Interviewer: We start with a 94-residue minibinder against a bacterial EndoU nuclease domain-containing protein from Pseudoleptotrichia goodfellowii.

Target: MKGDKVKVTGGHSTQNGIVVEEKLQEFPGGSYEAKIKIPNPNNPNEYLSKSNNGGKSTMFPDHWTENRIKVEIDSILKNPNNKVGDNVWVGRSSTGVVIRVIYREGKVITAYPIDPKQIVK

Starting design: ELELEVVEVRRGKEKYQFTVILKDEDGKEYEFKDLLVNDKGLYDYSTTDDPNVIIHDAEGPEKIYESDYEIVYEVEGAAEINGKLYFFKLILKN

Backbone model:
Amino acid sequence: MKGDKVKVTGGHSTQNGIVVEEKLQEFPGGSYEAKIKIPNPNNPNEYLSKSNNGGKSTMFPDHWTENRIKVEIDSILKNPNNKVGDNVWVGRSSTGVVIRVIYREGKVITAYPIDPKQIVK
Amino acid sequence: ELELEVVEVRRGKEKYQFTVILKDEDGKEYEFKDLLVNDKGLYDYSTTDDPNVIIHDAEGPEKIYESDYEIVYEVEGAAEINGKLYFFKLILKN
């Protein structure tokens, strides 16, 4: 992974200090959709509500570390059957979490879990 | 690949907050107020609630230039607008 900087789990992982306000839906493999709050770097006792998408985010399982997320993304990118567009891969993790990856010029721009029912066949 | 032109980046009232105006190929502008950009990433705190306009979280700023007078950061990001995937680069000066 030399030259790749993959830290695309910001608002999609509680490992980054994201607080789950309300869990809305669970998916196979332990990912979920939730209303979230993000820590305010200007005031450590304050959280900010996400306003886009109704304040919702899809979340990797809480126990997935950054390294685990990177390994699963790398595995998805190595299987050409997962490519669904010029810059888009969709694949399953080893435990069934479905992940959409946006990839450009050797770099993961972002990646996040999706509802398996949203997979385009 | 489609790209959004970065029309404007304004600093917000608070540290780490920015308002960004991006423009598509048809000249339509999209304003994202109060994006949070810190060492852990770009986060969408936008005040827009249009489900057809999404700006994705992204990796945090990368320093691309430093002198005695300025430090320049770059953030590579993606957005999806009406089902189309766009890319953009924010250039942030300290």

How does it sit?

Designer: Binder H56, L85 and F87 gather around target I102, while E1 and E3 pair with target R104. Binder Y16 and L36 rest on target P41. All structures and binding outcomes here are computed predictions, not measurements.

Interviewer: Round one makes Y43L, S46T, I54V and E59W. Y43 touches target G10, G11 and I38, S46 target S51, E59 target K7, and I54 nothing steadily. Is binding preserved?

Designer: Preserved and improved, in the prediction, making this the current lead. W59 nestles among target V6, V8, I69, I73 and V108, while L43 only grazes target G10. Burying tryptophan in that hydrophobic pocket probably helps, though no replacement is isolated.

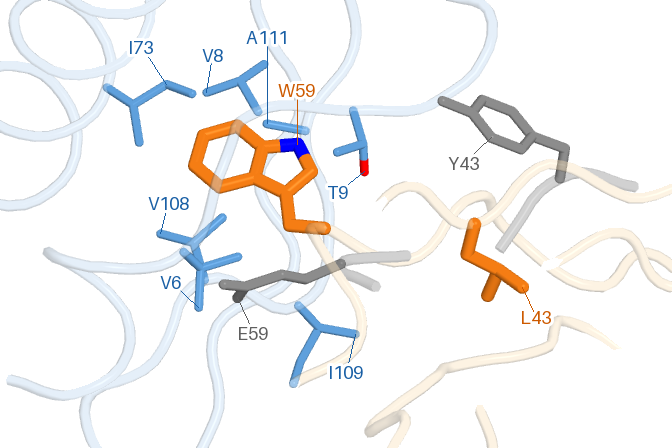
E59W and Y43L, old side chains gray and new orange, with target V6, V8, I73 and V108 in blue. In every panel, a dashed line is a polar contact in that particular model; some don't hold up in repeat predictions, and the text doesn't count them.

Interviewer: Round two tries K15E, Y16E, T47L and F87S. The originals meet target N42, P41, N52 (faintly) and the N87/I102/R104 patch, respectively. Does complementarity improve?

Designer: No, predicted binding worsens greatly, with no reliable placement. Losing two aromatic contacts may be responsible.

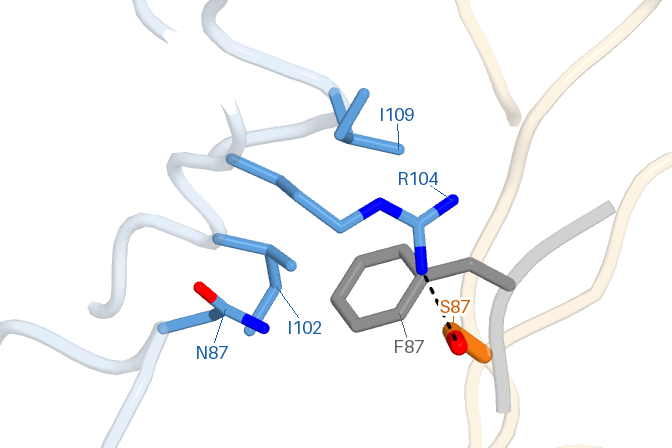
F87S with target N87, I102 and R104.

Interviewer: Round three brings E1W, T47D, H56F and E80S. E1 and E80 pair with target R104 and R100, T47 grazes target N52, and H56 contacts target I102, T110 and Y112. Would it hold more firmly?

Designer: No, far less firmly in the prediction, and its position is uncertain. Removing two salt bridges could contribute.

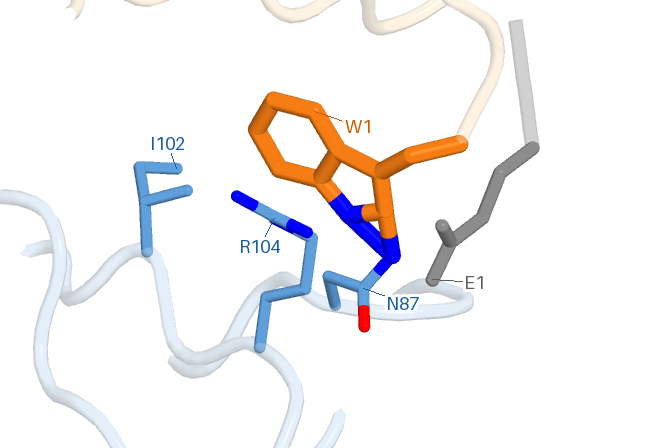
E1W with target N87 and R104.

Interviewer: Round four has L36N and E80D, where L36 rests on target P41 and E80 pairs with target R100. Might it bind more poorly?

Designer: No, similar binding is expected, and the current lead stays. N36 only brushes the proline, but the shorter D80 keeps the salt bridge, suggesting either acid serves.

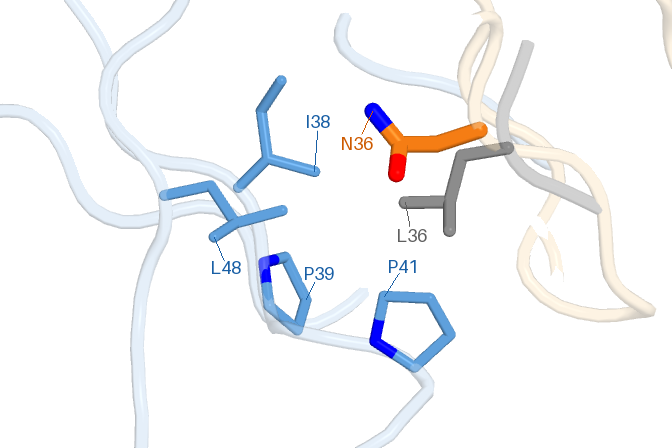
L36N with target I38 and P41.

Interviewer: Round five makes Y45L and E62D. Y45 now skims target I38 and N52, and E62 has no steady partner. Is binding preserved?

Designer: Preserved and predicted to improve, so this becomes the current lead. L45 settles against target L48, while D62 stays unengaged. The leucine pairing plausibly helps, though the replacements come together.

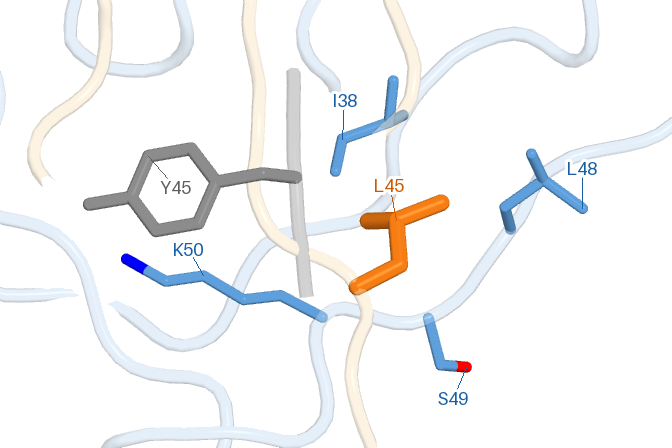
Y45L with target I38 and L48, the old binder overlaid on the new pose.

Interviewer: Round six tries E3R, H56Y, L85N and F87M. E3 pairs with target R104, and the others surround target I102. Is the fit better?

Designer: No, modelled binding is far worse, without a dependable arrangement. Arginine may repel target R104, and polar asparagine may suit the hydrophobic patch poorly.

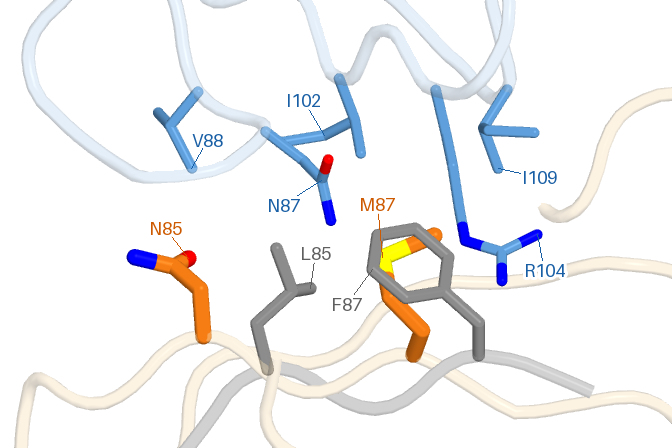
F87M and L85N with target I102, R104 and I109.

Interviewer: Round seven combines T47L and P61T. T47 lies against target S51, and P61 grazes target T9. Would the grip be firmer?

Designer: No, it is predicted to be much weaker. L47 meets target N52, T61 brushes target K7, and L45 leaves target L48. Either replacement might disturb its loop.

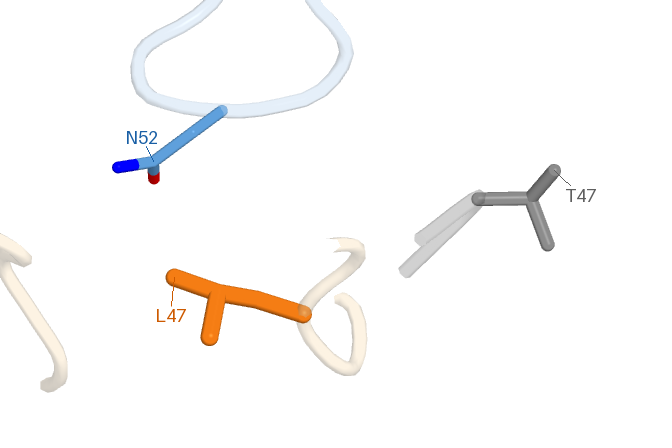
T47L with target N52, the old binder overlaid on the new pose.

Interviewer: Round eight has N38D and A58V. N38 skims target P41, and A58's backbone hydrogen-bonds to target T9. Might binding suffer?

Designer: Yes, much poorer binding is expected. D38 contacts the proline, but V58 lacks the backbone bond and W59 loses packing against target I109. Branched valine may crowd this loop.

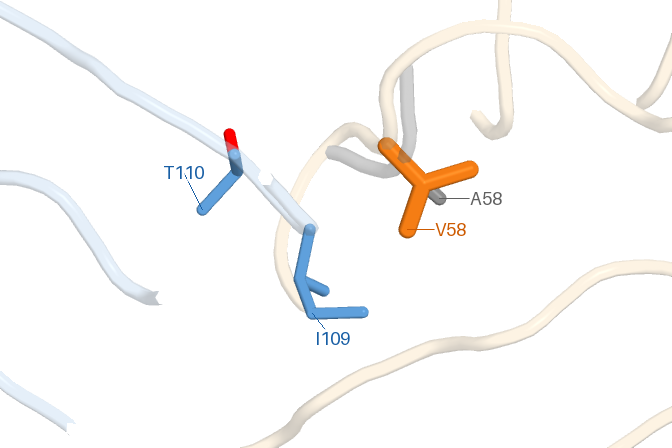
A58V with target I109 and T110.

Interviewer: Round nine makes E3D, L43A, D44N and A58M. The originals contact target R104, G10/I38, N52 and T9, respectively. Does binding survive?

Designer: Predicted binding is sharply reduced. D3 and A43 keep their partners, but the binder shifts, N44 bonds to target T9's backbone, and M58 has no steady contact. Bulk at 58 is again a suspect.

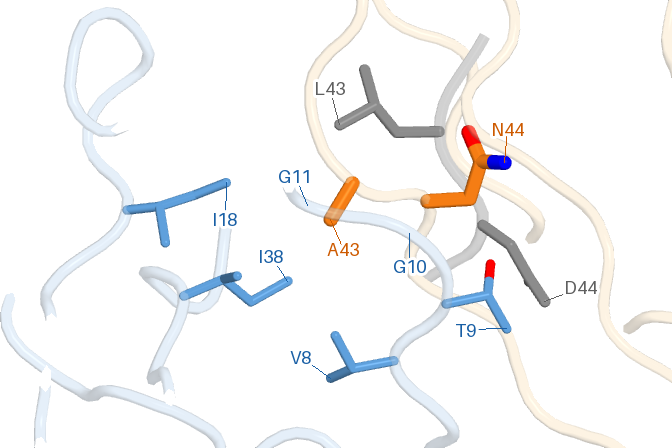
L43A and D44N with target T9, G10 and I38, the old binder overlaid on the new pose.

Interviewer: Round ten tries T47D, T48S, G60I and L90I. T47 touches target S51, T48 grazes target N52, G60's backbone bonds to target K7 and T9, and L90 has no partner. Does complementarity improve?

Designer: No, computed binding worsens greatly. The binder moves, and I60 presses on target K7 and G10 without those hydrogen bonds. Glycine's flexibility may be what permits them.

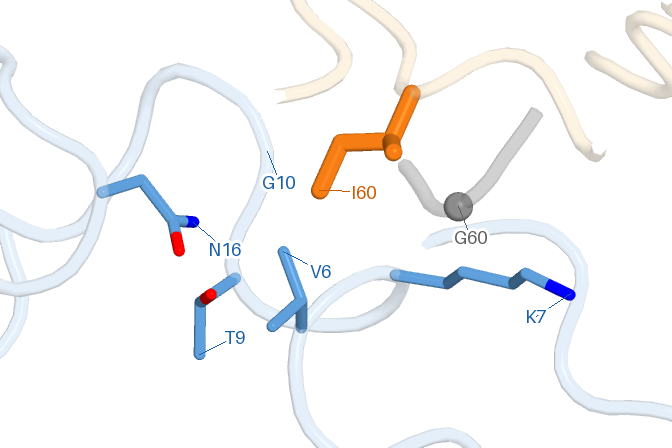
G60I with target K7, T9 and G10, the old binder overlaid on the new pose.

Interviewer: Round eleven brings E14Q, H56D, A78R and L85I. E14 brushes target N42, and the rest touch target I102. Would it hold more firmly?

Designer: No, far less firmly by prediction, with no trustworthy placement. Two new charges beside a hydrophobic residue are probably costly.

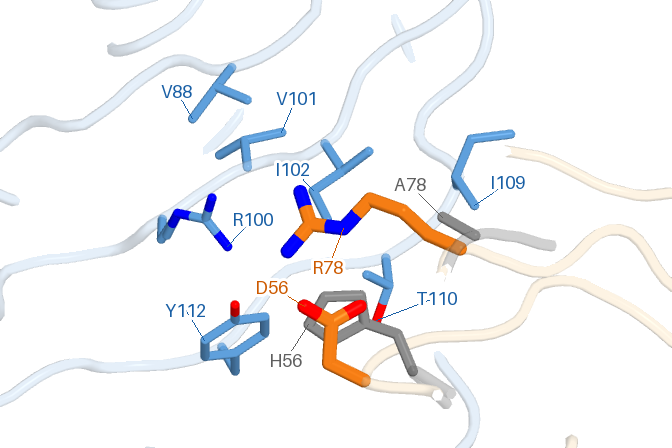
H56D and A78R with target R100, I102 and Y112, the variant overlaid on the earlier pose.

Interviewer: Round twelve has N38V and W59V. N38 grazes target P41, while W59 fills its pocket and bonds to target T9's backbone. Might it bind more poorly?

Designer: Yes, poorer binding is expected. V38 contacts the proline, and V59 retains target V108 and I109 but no longer reaches I69 or I73. Valine seems too small for the pocket.

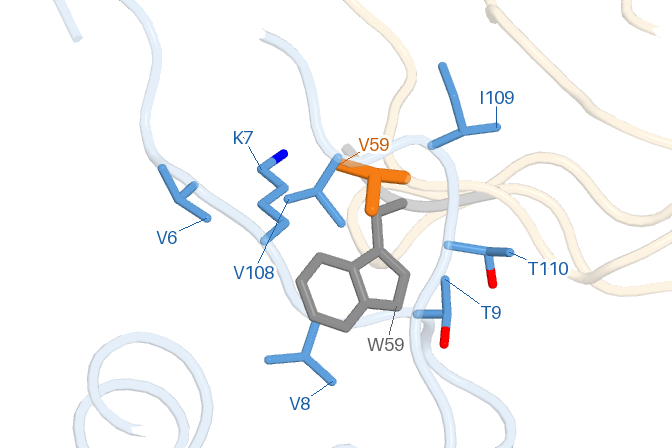
W59V with target K7, V108 and I109.

Interviewer: Round thirteen makes E1V and L36D. E1 engages target N87 and R104, and L36 target P41. Is binding preserved?

Designer: No, it drops steeply in the prediction. Both new residues only skim those partners. Since loosening the proline contact is tolerated in round four, I suspect E1's lost hydrogen bond and salt bridge, though D36's charge could matter.

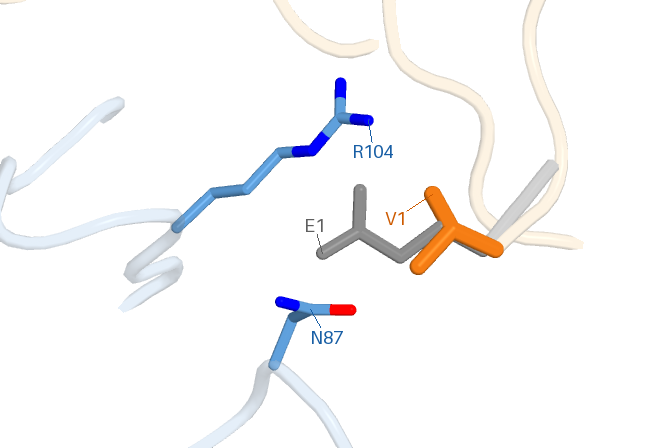
E1V with target N87 and R104.

Interviewer: Round fourteen tries K40T and F87I. K40's backbone bonds to target G10, and F87 covers target N87, I102 and R104. Does the fit improve?

Designer: No, modelled binding is far worse. T40 keeps its bond, but the binder shifts, I87 retains only target R104, and E1 loses its salt bridge. The flat ring may brace this region.

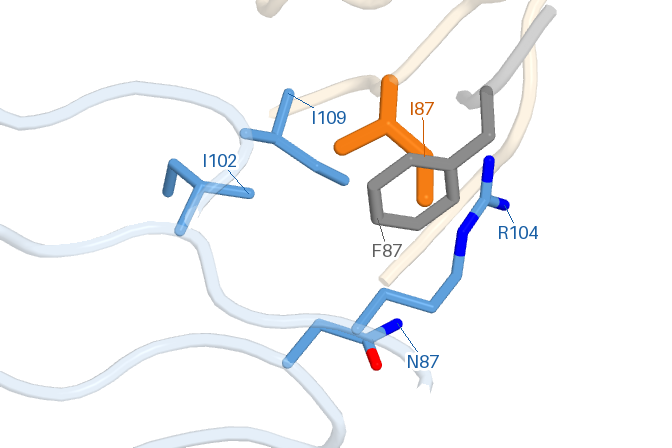
F87I with target N87, I102 and R104.

Interviewer: Round fifteen combines L36Q and D57F. L36 touches target P41, and D57 hydrogen-bonds to target G11, H12 and T110. Would the hold be firmer?

Designer: No, a far weaker hold is predicted. Q36 meets target L48, while F57 merely brushes target I109 and T110. Phenylalanine cannot reproduce aspartate's side-chain hydrogen bonds, a likely cost.

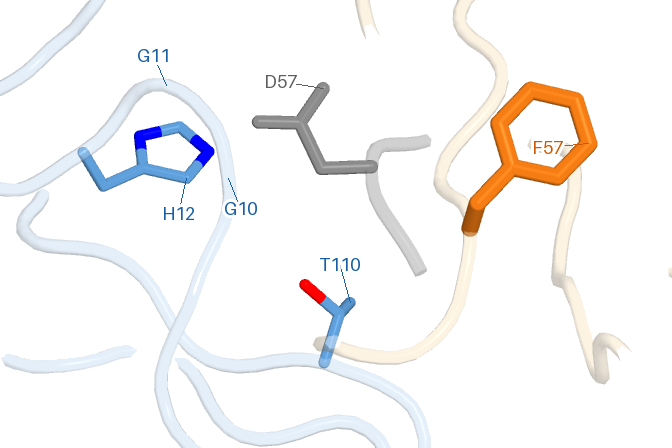
D57F with target G11, H12 and T110.

Interviewer: Round sixteen restores starting residues through L43Y, L45Y, T46S and W59E. L43 touches target G10 and I38, L45 target L48, T46 skims target S51 and N52, and W59 occupies its pocket. Might binding suffer?

Designer: Yes, much poorer binding is expected. Y43, Y45 and S46 recover their original contacts, but E59 lies against target K7, keeping a backbone bond to target I109. The vacated pocket probably outweighs those gains.

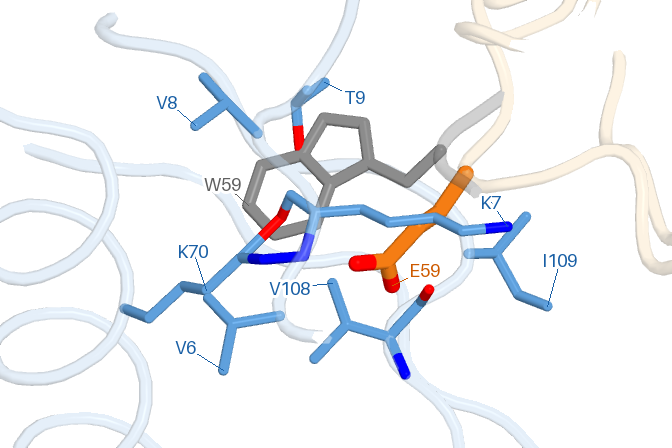
W59E with target K7, V108 and I109.

Interviewer: Round seventeen makes W59N and F87S, replacing the rings in the pocket and against target I102. Is binding preserved?

Designer: No, predicted binding falls sharply, and the binder shifts. N59 hydrogen-bonds to target V108's backbone and S87 to target R104, apparently poor compensation for lost aromatic packing.

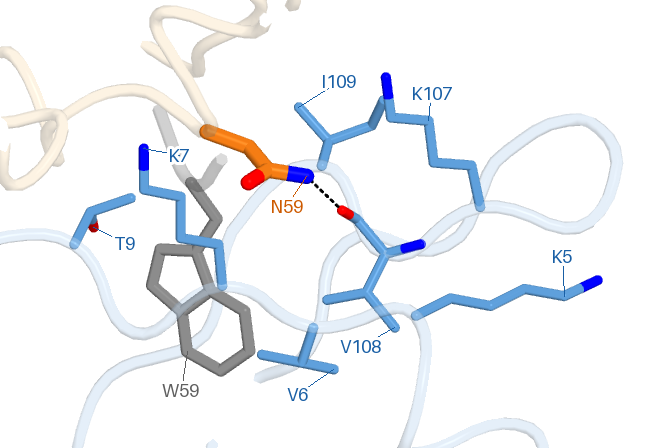
W59N with target V6, V108 and I109.

Interviewer: Which design comes out best?

Designer: Round five's, carrying Y43L, Y45L, S46T, I54V, E59W and E62D. It is predicted to bind far better than the start, with a confidently modelled interface.

Final design: ELELEVVEVRRGKEKYQFTVILKDEDGKEYEFKDLLVNDKGLLDLTTTDDPNVVIHDAWGPDKIYESDYEIVYEVEGAAEINGKLYFFKLILKN

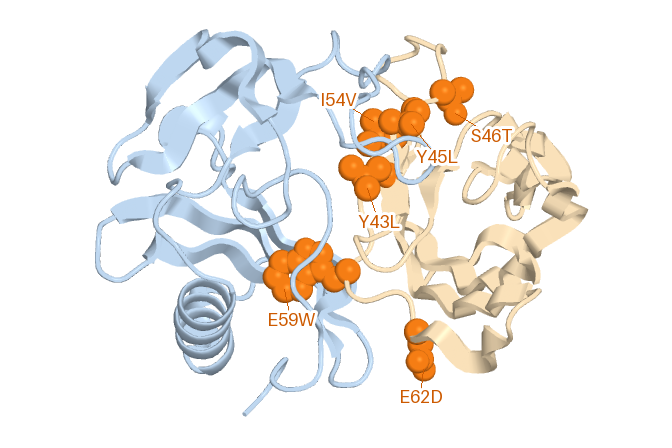
The final complex, target pale blue and binder pale orange, with changed side chains as orange spheres.

Interviewer: What does this target want from a binder?

Designer: The predictions favor tryptophan at binder position 59, reaching target I69 and I73, with aspartate at 57 and small residues at 58 and 60 maintaining that loop's hydrogen bonds. They favor H56, A78, L85 and aromatic F87 around target I102, acids at 1, 3 and 80 facing target arginines, and probably leucine at 45.

They disfavor shrinking the rings at 59 and 87, enlarging 58 or 60, putting charges against target I102, and removing those acids. Because every round combines replacements, each single-position preference remains an inference.